A binder for this site on an Actinomycetes sugar phosphate isomerase had to meet two kinds of chemistry at once. The mostly helical surface mixes leucine, isoleucine and alanine with acidic and basic side chains. Covering nonpolar groups releases water, but burying a charge without a partner is costly.

Target sequence: MTGKGALGNGWSADEAARAKLLAGVSAAEIAELYRYGDTHEKLAILKALELEDIEQAVGSHGTALIEDAIRTNDQRLLAAALGPYATKHLSRTAFRQAVLKCVFAGVPLAAVDGLPERADDELRRMMADFAAERRAAGRSVPVDLQPYLEG

Starting binder, 91 residues: SELEELLSYFFDEETRRTFFAFLLADDDEDSIDGKRFIAYLLKHRLRKAFEEFEEEEFSEEEREERREKYAKLERYIERMIERFEEAEEEQ

Co-folded model of the target and the binder:
Amino acid sequence: MTGKGALGNGWSADEAARAKLLAGVSAAEIAELYRYGDTHEKLAILKALELEDIEQAVGSHGTALIEDAIRTNDQRLLAAALGPYATKHLSRTAFRQAVLKCVFAGVPLAAVDGLPERADDELRRMMADFAAERRAAGRSVPVDLQPYLEG
Amino acid sequence: SELEELLSYFFDEETRRTFFAFLLADDDEDSIDGKRFIAYLLKHRLRKAFEEFEEEEFSEEEREERREKYAKLERYIERMIERFEEAEEEQ
Repeated sequence: MTGKGALGNGWSADEAARAKLLAGVSAAEIAELYRYGDTHEKLAILKALELEDIEQAVGSHGTALIEDAIRTNDQRLLAAALGPYATKHLSRTAFRQAVLKCVFAGVPLAAVDGLPERADDELRRMMADFAAERRAAGRSVPVDLQPYLEG
Repeated sequence: SELEELLSYFFDEETRRTFFAFLLADDDEDSIDGKRFIAYLLKHRLRKAFEEFEEEEFSEEEREERREKYAKLERYIERMIERFEEAEEEQ
């Protein structure tokens, strides 16, 4: 039986217009938008990456933005970089380094998406080294690091 | 409306539809970050369209008219972005 579902596939005109706008987004355009954006623009871009239609449009091109945000010393950008998109797209090695940067920068570890499940033995060892260095220097260890030191 | 006319000067019908239906008309409770992203994308594309225009040869009167329309539309987009940022901070 020939169906006529193409006319009634559930897409609204508004959804089609948004899909067409987003389909024209390139890696170069997103990089330029991010590069020249102020902090609020950068934050909005990073937070939007977890949204299904934005993630679909951007694909893996968002990892360059995540990595750029991780390279800065801005705590808000670092925290925003480590949301659900990073969980899907960032390598294990890059994730460990980003978490350590959060620890050094004072970003609360609660801001890091999926950290309890993603803290492997290597990351926990790296956290333990940080804690040992702080204690040797006579400094306190951030309290949110404690759950990861006991494993 | 004046906003719709300004949009039509720079953007195609589908982009205008996104602006009105997604960014202005109704709250989609799970899309504030998406709305902000699309608004910043539109602002970026508006700037690019205007920069390409400035590289062409037009009379000074034509250039001034386009600058005025660009400034008005950019201000509308910026005010919308500010509203999205205020909504995010309240929650």

The starting minibinder made contact mainly through its second and third helices. Each mutant was compared with the reference, the best design up to that point. All structures and binding outcomes described here were computed, not measured.

## Mutant 1: R17M/F22W/L41A

R17M/F22W/L41A was predicted to bind far worse. In the reference, binder R17 on helix 2 grazed target A13, D14 and A17, and binder F22 rested against target R18. Binder L41 on helix 3 covered target L21, V25 and E29. The mutant could not be placed reliably, so its contacts were unknown. A bulkier ring or the loss of the leucine's nonpolar surface could each have contributed.

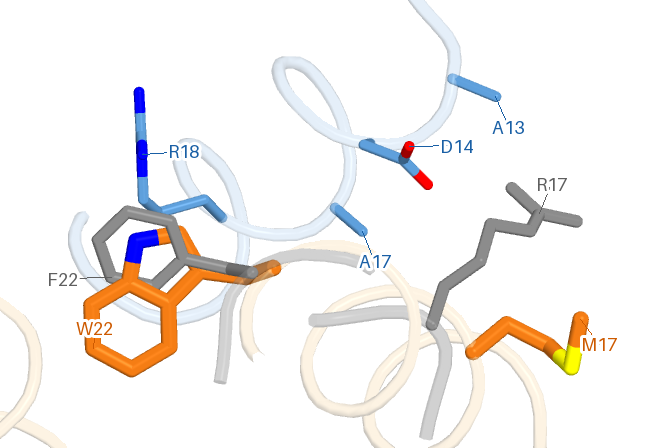
F22W and R17M laid onto the earlier pose near target A13, D14, A17 and R18, with old side chains gray, new ones orange and target residues blue. These views use one predicted model apiece and draw its polar contacts as dashes; a bond that most other predictions lack is treated as absent in the text.

## Mutant 2: G34L

G34L was predicted to bind better. Glycine, with no side chain, had scarcely reached target L51 from binder helix 3, whereas leucine settled against it. Added nonpolar contact was the likely benefit, and leucine also favors a helix more than glycine does. Elsewhere, binder R17 gained a salt bridge to target D14, and binder T15 met target L21 as binder L41 left it. This mutant became the reference.

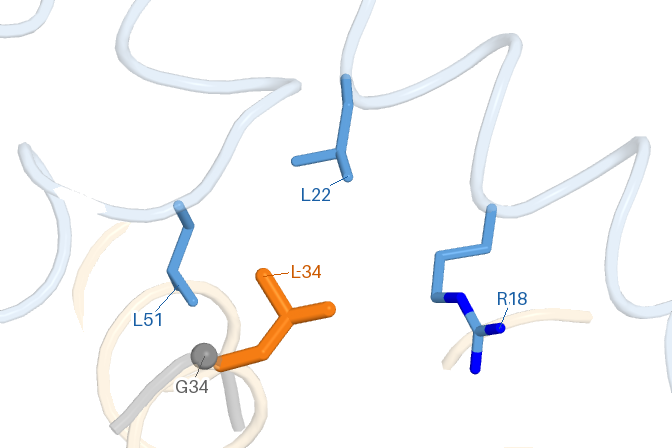
G34L with target R18, L22 and L51.

## Mutant 3: Y40H/E88G/E90A

By the score, Y40H/E88G/E90A was far inferior. Binder Y40 on helix 3 had spanned target H40, E41 and A44. The smaller histidine kept only E41, with which it formed a hydrogen bond. On helix 4, E88G removed a salt bridge to target K47, while binder position 90 had no lasting contact in either form. Both lost coverage and the lost charge pair were plausible costs.

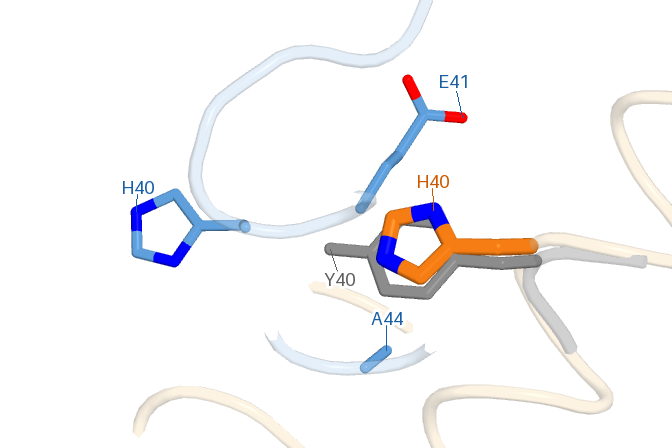
Y40H with target H40, E41 and A44.

## Mutant 4: Y40H

Y40H alone was expected to hurt. Histidine again touched only target E41, suggesting that it covered this patch less well than tyrosine in this background. Binder R17 also lost its salt bridge to target D14. The setback was smaller than in mutant 3, which implied that E88G, E90A or both had added to that loss.

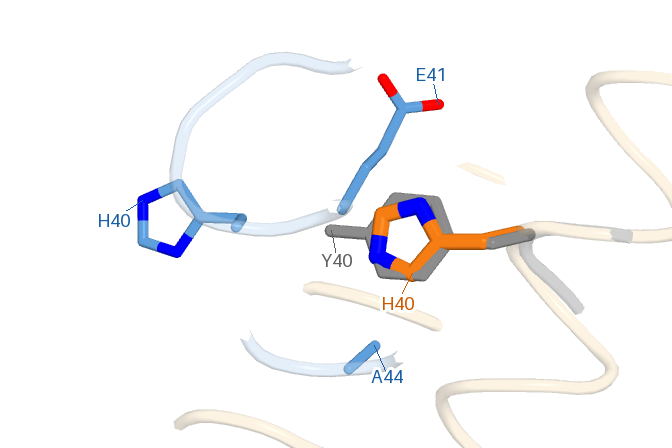
The single mutation Y40H with target H40, E41 and A44.

## Mutant 5: A25E

A25E was predicted to bind worse. The alanine, in a binder loop, had made no persistent contact, but glutamate brought a negative charge near target D14. Repulsion between the two acids was a reasonable explanation, since charges can act without touching.

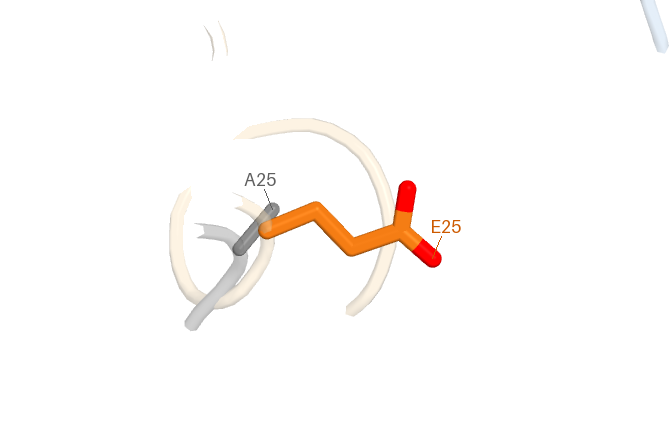
A25E, with no target residue near enough to be drawn.

## Mutant 6: F53M

F53M was inferior by the score. Neither side chain at this binder loop position stayed in touch with the target, so direct contacts did not explain the result. Binder helix 2 rearranged its interactions, with F19 meeting target L21 as T15 left it, which hinted at an indirect effect.

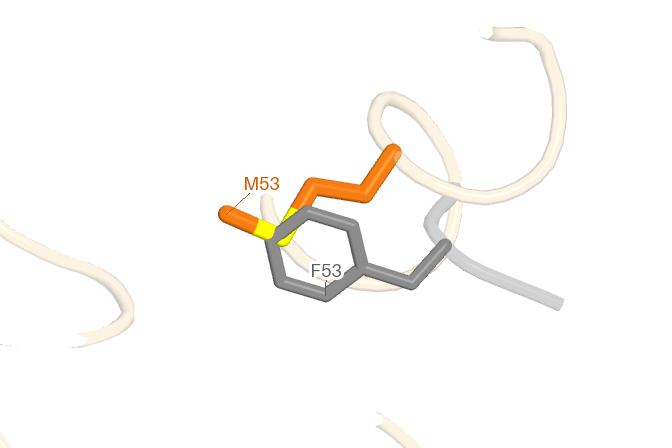
F53M, with no target residue within drawing range.

## Mutant 7: A21V/D33E/L41I

The combination A21V/D33E/L41I was expected to hurt. On binder helix 2, valine only brushed target D14, where alanine had fitted closely. On helix 3, D33 had lain against target K47 and near the like-charged target E50, while glutamate hardly reached K47. Isoleucine at binder position 41 kept the contact with target E29. Valine and isoleucine branch close to the backbone and may have suited these helices less well, but no mutation was tested separately.

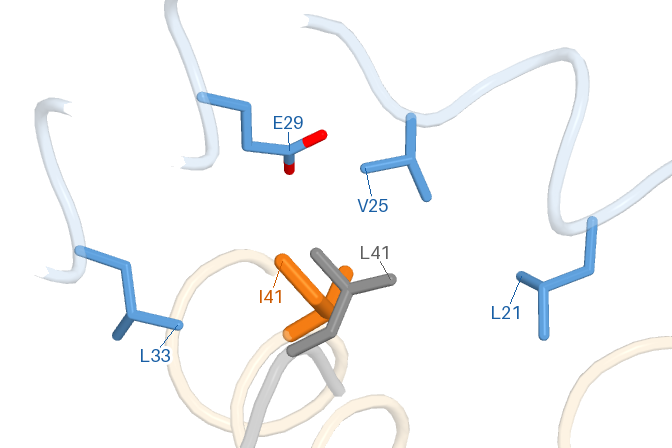
L41I with target L21, V25, E29 and L33.

## Mutant 8: E14F/F37Q/Y40L

E14F/F37Q/Y40L was predicted to bind far worse, and no trustworthy binding mode emerged. In the reference, binder E14 on helix 2 had paired with target K20, and binder Y40 had covered target H40, E41 and A44. Binder F37 on helix 3 had nestled among target I30, I45, A48 and I54. Polar glutamine seemed a poor match for that nonpolar cluster, although losing the charge pair or the tyrosine ring could also have mattered.

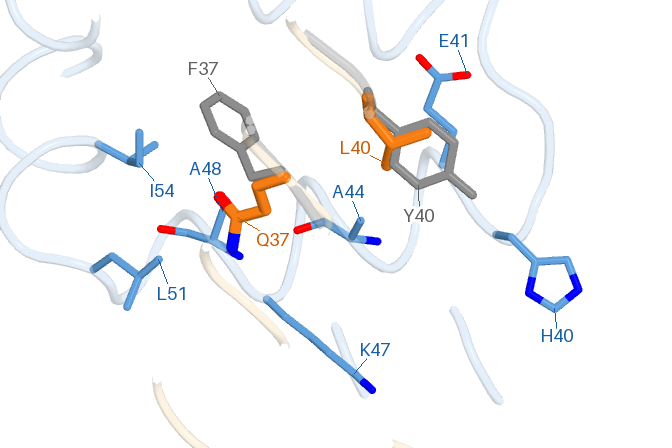
F37Q and Y40L laid onto the earlier pose, with target H40, E41, A44, K47, A48, L51 and I54.

## Mutant 9: Y40N

The score rated Y40N inferior. Where tyrosine had lain across target H40, E41 and A44, asparagine only skimmed target L33, E41 and A44. The binder shifted, gaining some nonpolar contacts but losing others, including that of binder E14 with target K20. Together with mutant 4, this suggested that a broad ring helped seat helix 3 in this reference.

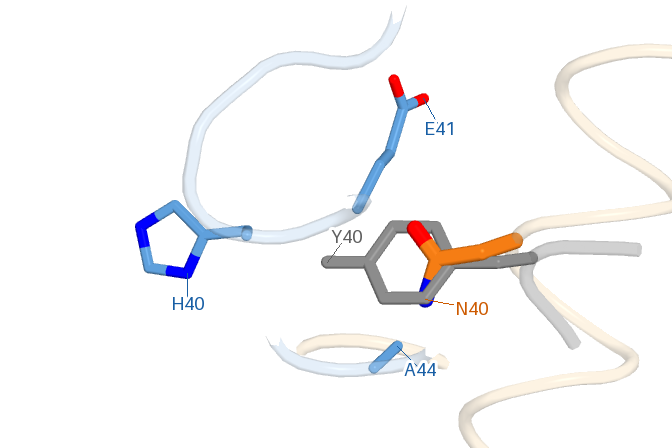
Y40N with target H40, E41 and A44.

## Mutant 10: R17E/E29P/E88G

R17E/E29P/E88G was predicted to bind worse. Reversing the charge at binder position 17 removed the salt bridge to target D14 and left only a faint contact with target A17. E88G again removed the pairing with target K47. Binder position 29, in a loop, had no stable contact before or after. Lost charge pairs without replacements offered a likely explanation, though the proline could have altered the loop.

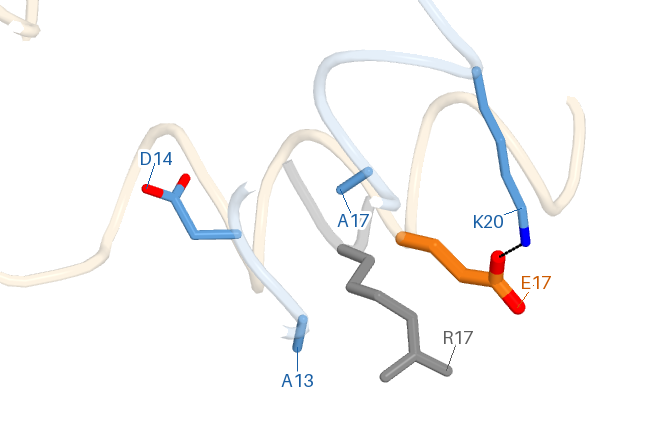
R17E with target A13, D14, A17 and K20.

## Mutant 11: L34V

L34V was expected to hurt. Valine kept the leucine's contact with target L51 and added target M1, while binder R17 drew away from target D14 and A17. The contacts at the mutated position did not account for the loss. Leucine's longer reach and stronger helix preference were possible reasons, consistent with its advantage over glycine.

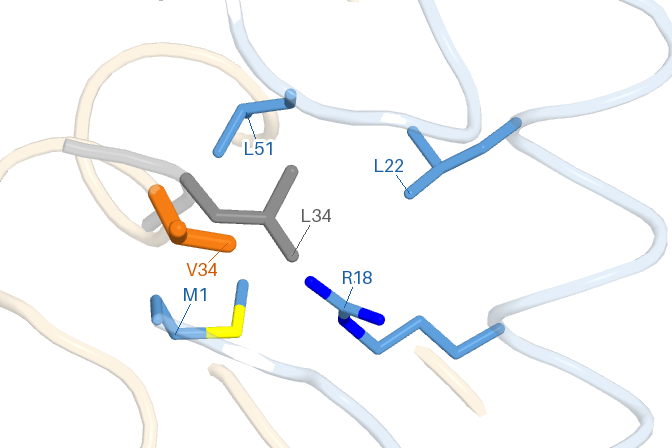
L34V with target M1, R18, L22 and L51.

## Mutant 12: T18G/D33I/Y40H

T18G/D33I/Y40H was superior by the score. Isoleucine at binder position 33 kept the contact with target K47, added target A48 and L51, and removed an acid from beside target E50. T18G gave up a hydrogen bond to the backbone of target R18 and left only light contact with target A17 and L21. Binder F22 and I38 now reached L21, perhaps using the freed room.

This time, histidine at binder position 40 retained the tyrosine's partners, target H40, E41 and A44. Binder E85 gained a hydrogen bond to target H40, while binder R17 lost its salt bridge. Since Y40H alone had been unfavorable, the gain probably depended on one or both companion mutations. All three passed into the new reference.

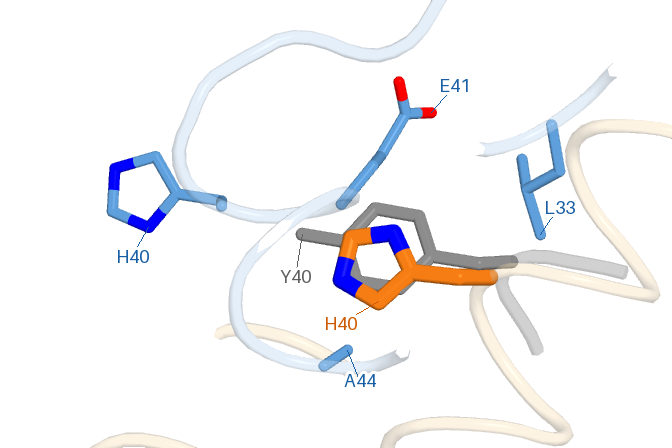
Y40H with target L33, H40, E41 and A44.

## Mutant 13: F19I/R36E/R45H

F19I/R36E/R45H was predicted to bind far worse. On binder helix 2, isoleucine largely lost the phenylalanine's contact with target L21. On helix 3, R36E kept target A44 and removed a positive charge near target K47, but gave up a hydrogen bond to the backbone of target H40. R45H reduced a salt bridge with target E29 to a hydrogen bond. Short, mostly neutral histidine was probably a weak substitute for arginine there, though its share of the loss was unknown.

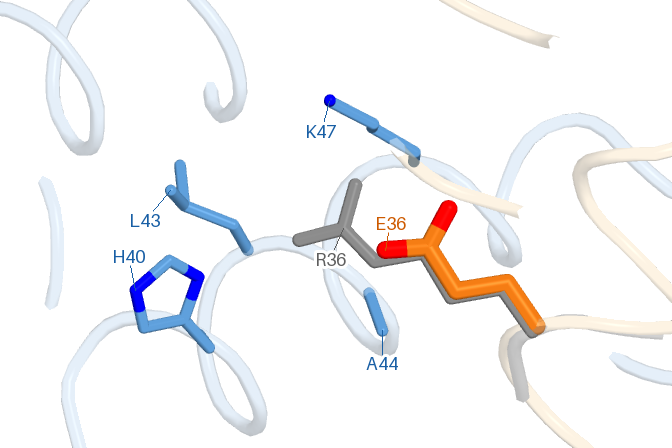
R36E with target H40, L43, A44 and K47.

## Mutant 14: R17E/S31E/R36I

R17E/S31E/R36I was expected to help. Binder R17, by now only grazing target A13 and A17, became a glutamate that took over the salt bridge to target K20 from binder E14. Binder loop residue S31 had just brushed target L51, whereas glutamate paired with target R18, despite lying near the acidic target D14. R36I removed the like charge near target K47, but lost the backbone hydrogen bond to target H40 and most contact with A44. Binder R45 also gained hydrogen bonds to the backbone of target L21 and A23.

Better charge matching was a plausible overall cause. Unlike in mutant 10, R17E had no salt bridge to lose and found a new partner. The three mutations were kept together as the reference.

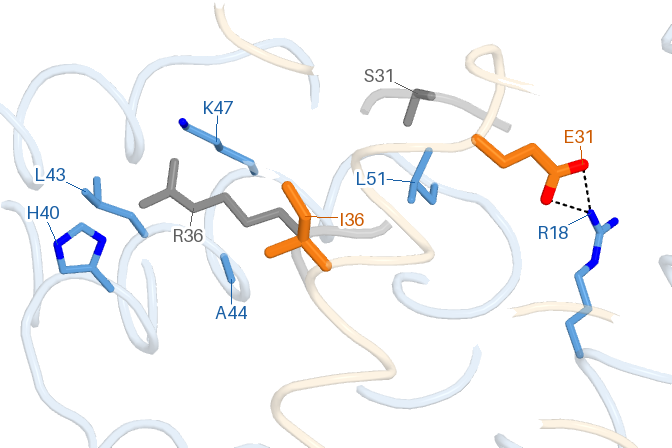
R36I and S31E with target R18, H40, L43, A44, K47 and L51.

## Mutant 15: E14W/I33E/E85Q

E14W/I33E/E85Q came out far inferior by the score. Tryptophan at binder position 14 kept the contact with target K20 and added a hydrogen bond to its backbone. I33E, however, abandoned target K47, A48 and L51 and returned an acid to the neighborhood of target E50. On helix 4, E85Q lost the hydrogen bond to target H40. The result fitted a preference for a nonpolar residue at binder position 33, without isolating it.

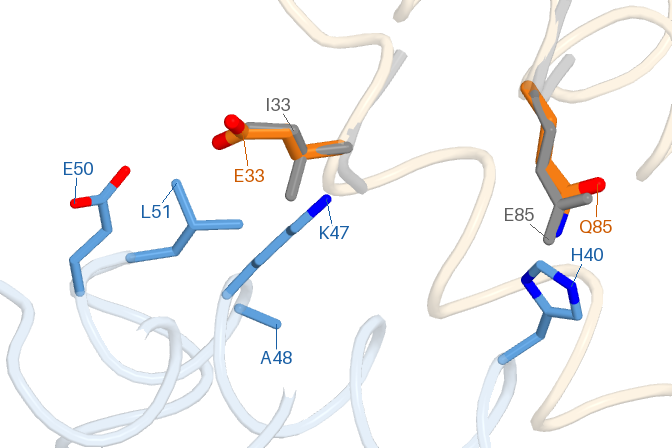
I33E and E85Q with target H40, K47, A48, E50 and L51.

## Mutant 16: D30E/R79E/R83F

D30E/R79E/R83F was predicted to bind about as well as the reference, which was retained. Binder position 30, in a loop, and positions 79 and 83, on helix 4, made no sustained target contact before or after. This probably explained why the changes in charge and size were tolerated.

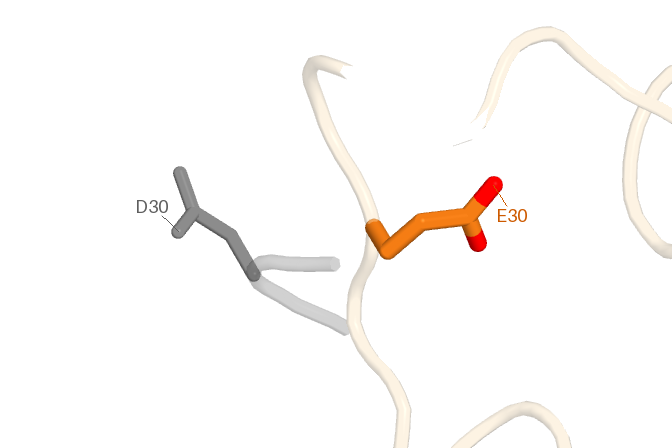
D30E, with the old binder laid onto the new pose and no target residue near enough to be drawn.

## What the predictions favored

The best design was mutant 14, carrying R17E/T18G/S31E/D33I/G34L/R36I/Y40H. It was predicted to bind far better than the start, with a confidently modelled interface.

Final sequence: SELEELLSYFFDEETREGFFAFLLADDDEDEIILKIFIAHLLKHRLRKAFEEFEEEEFSEEEREERREKYAKLERYIERMIERFEEAEEEQ

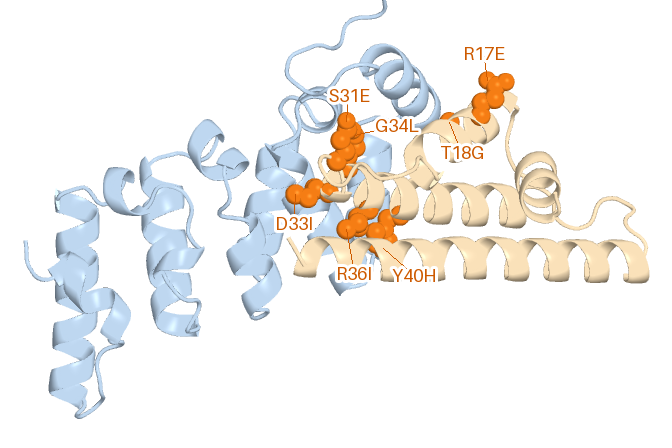
The final complex, with the target pale blue, the binder pale orange and side chains that differ from the start as orange spheres.

The predictions favored a nonpolar core centered on helix 3. Binder F37 sat among target L22, I30, I45, A48 and I54, while binder I33 and L34 met target L51. Leucine at position 34 had the clearest support, outperforming both glycine and valine. Binder F22, L23, I38 and L42 surrounded target L21, and binder L41 lay against target V25 and E29.

Around this core, the favored design matched charges. Binder acids E17, E31 and E88 paired with target K20, R18 and K47, and binder bases R45 and K48 with target E29 and E32. Binder E85 formed a hydrogen bond to target H40. Binder position 40 appeared to need a ring beside target E41, with histidine favored only alongside other mutations.

The predictions argued against an unpartnered acid near target D14 and against single replacements of binder Y40 with smaller polar residues. Less directly, from combined mutations, they disfavored an acid at binder position 33, a polar residue at 37, alanine at 41 and removing salt bridges without replacement.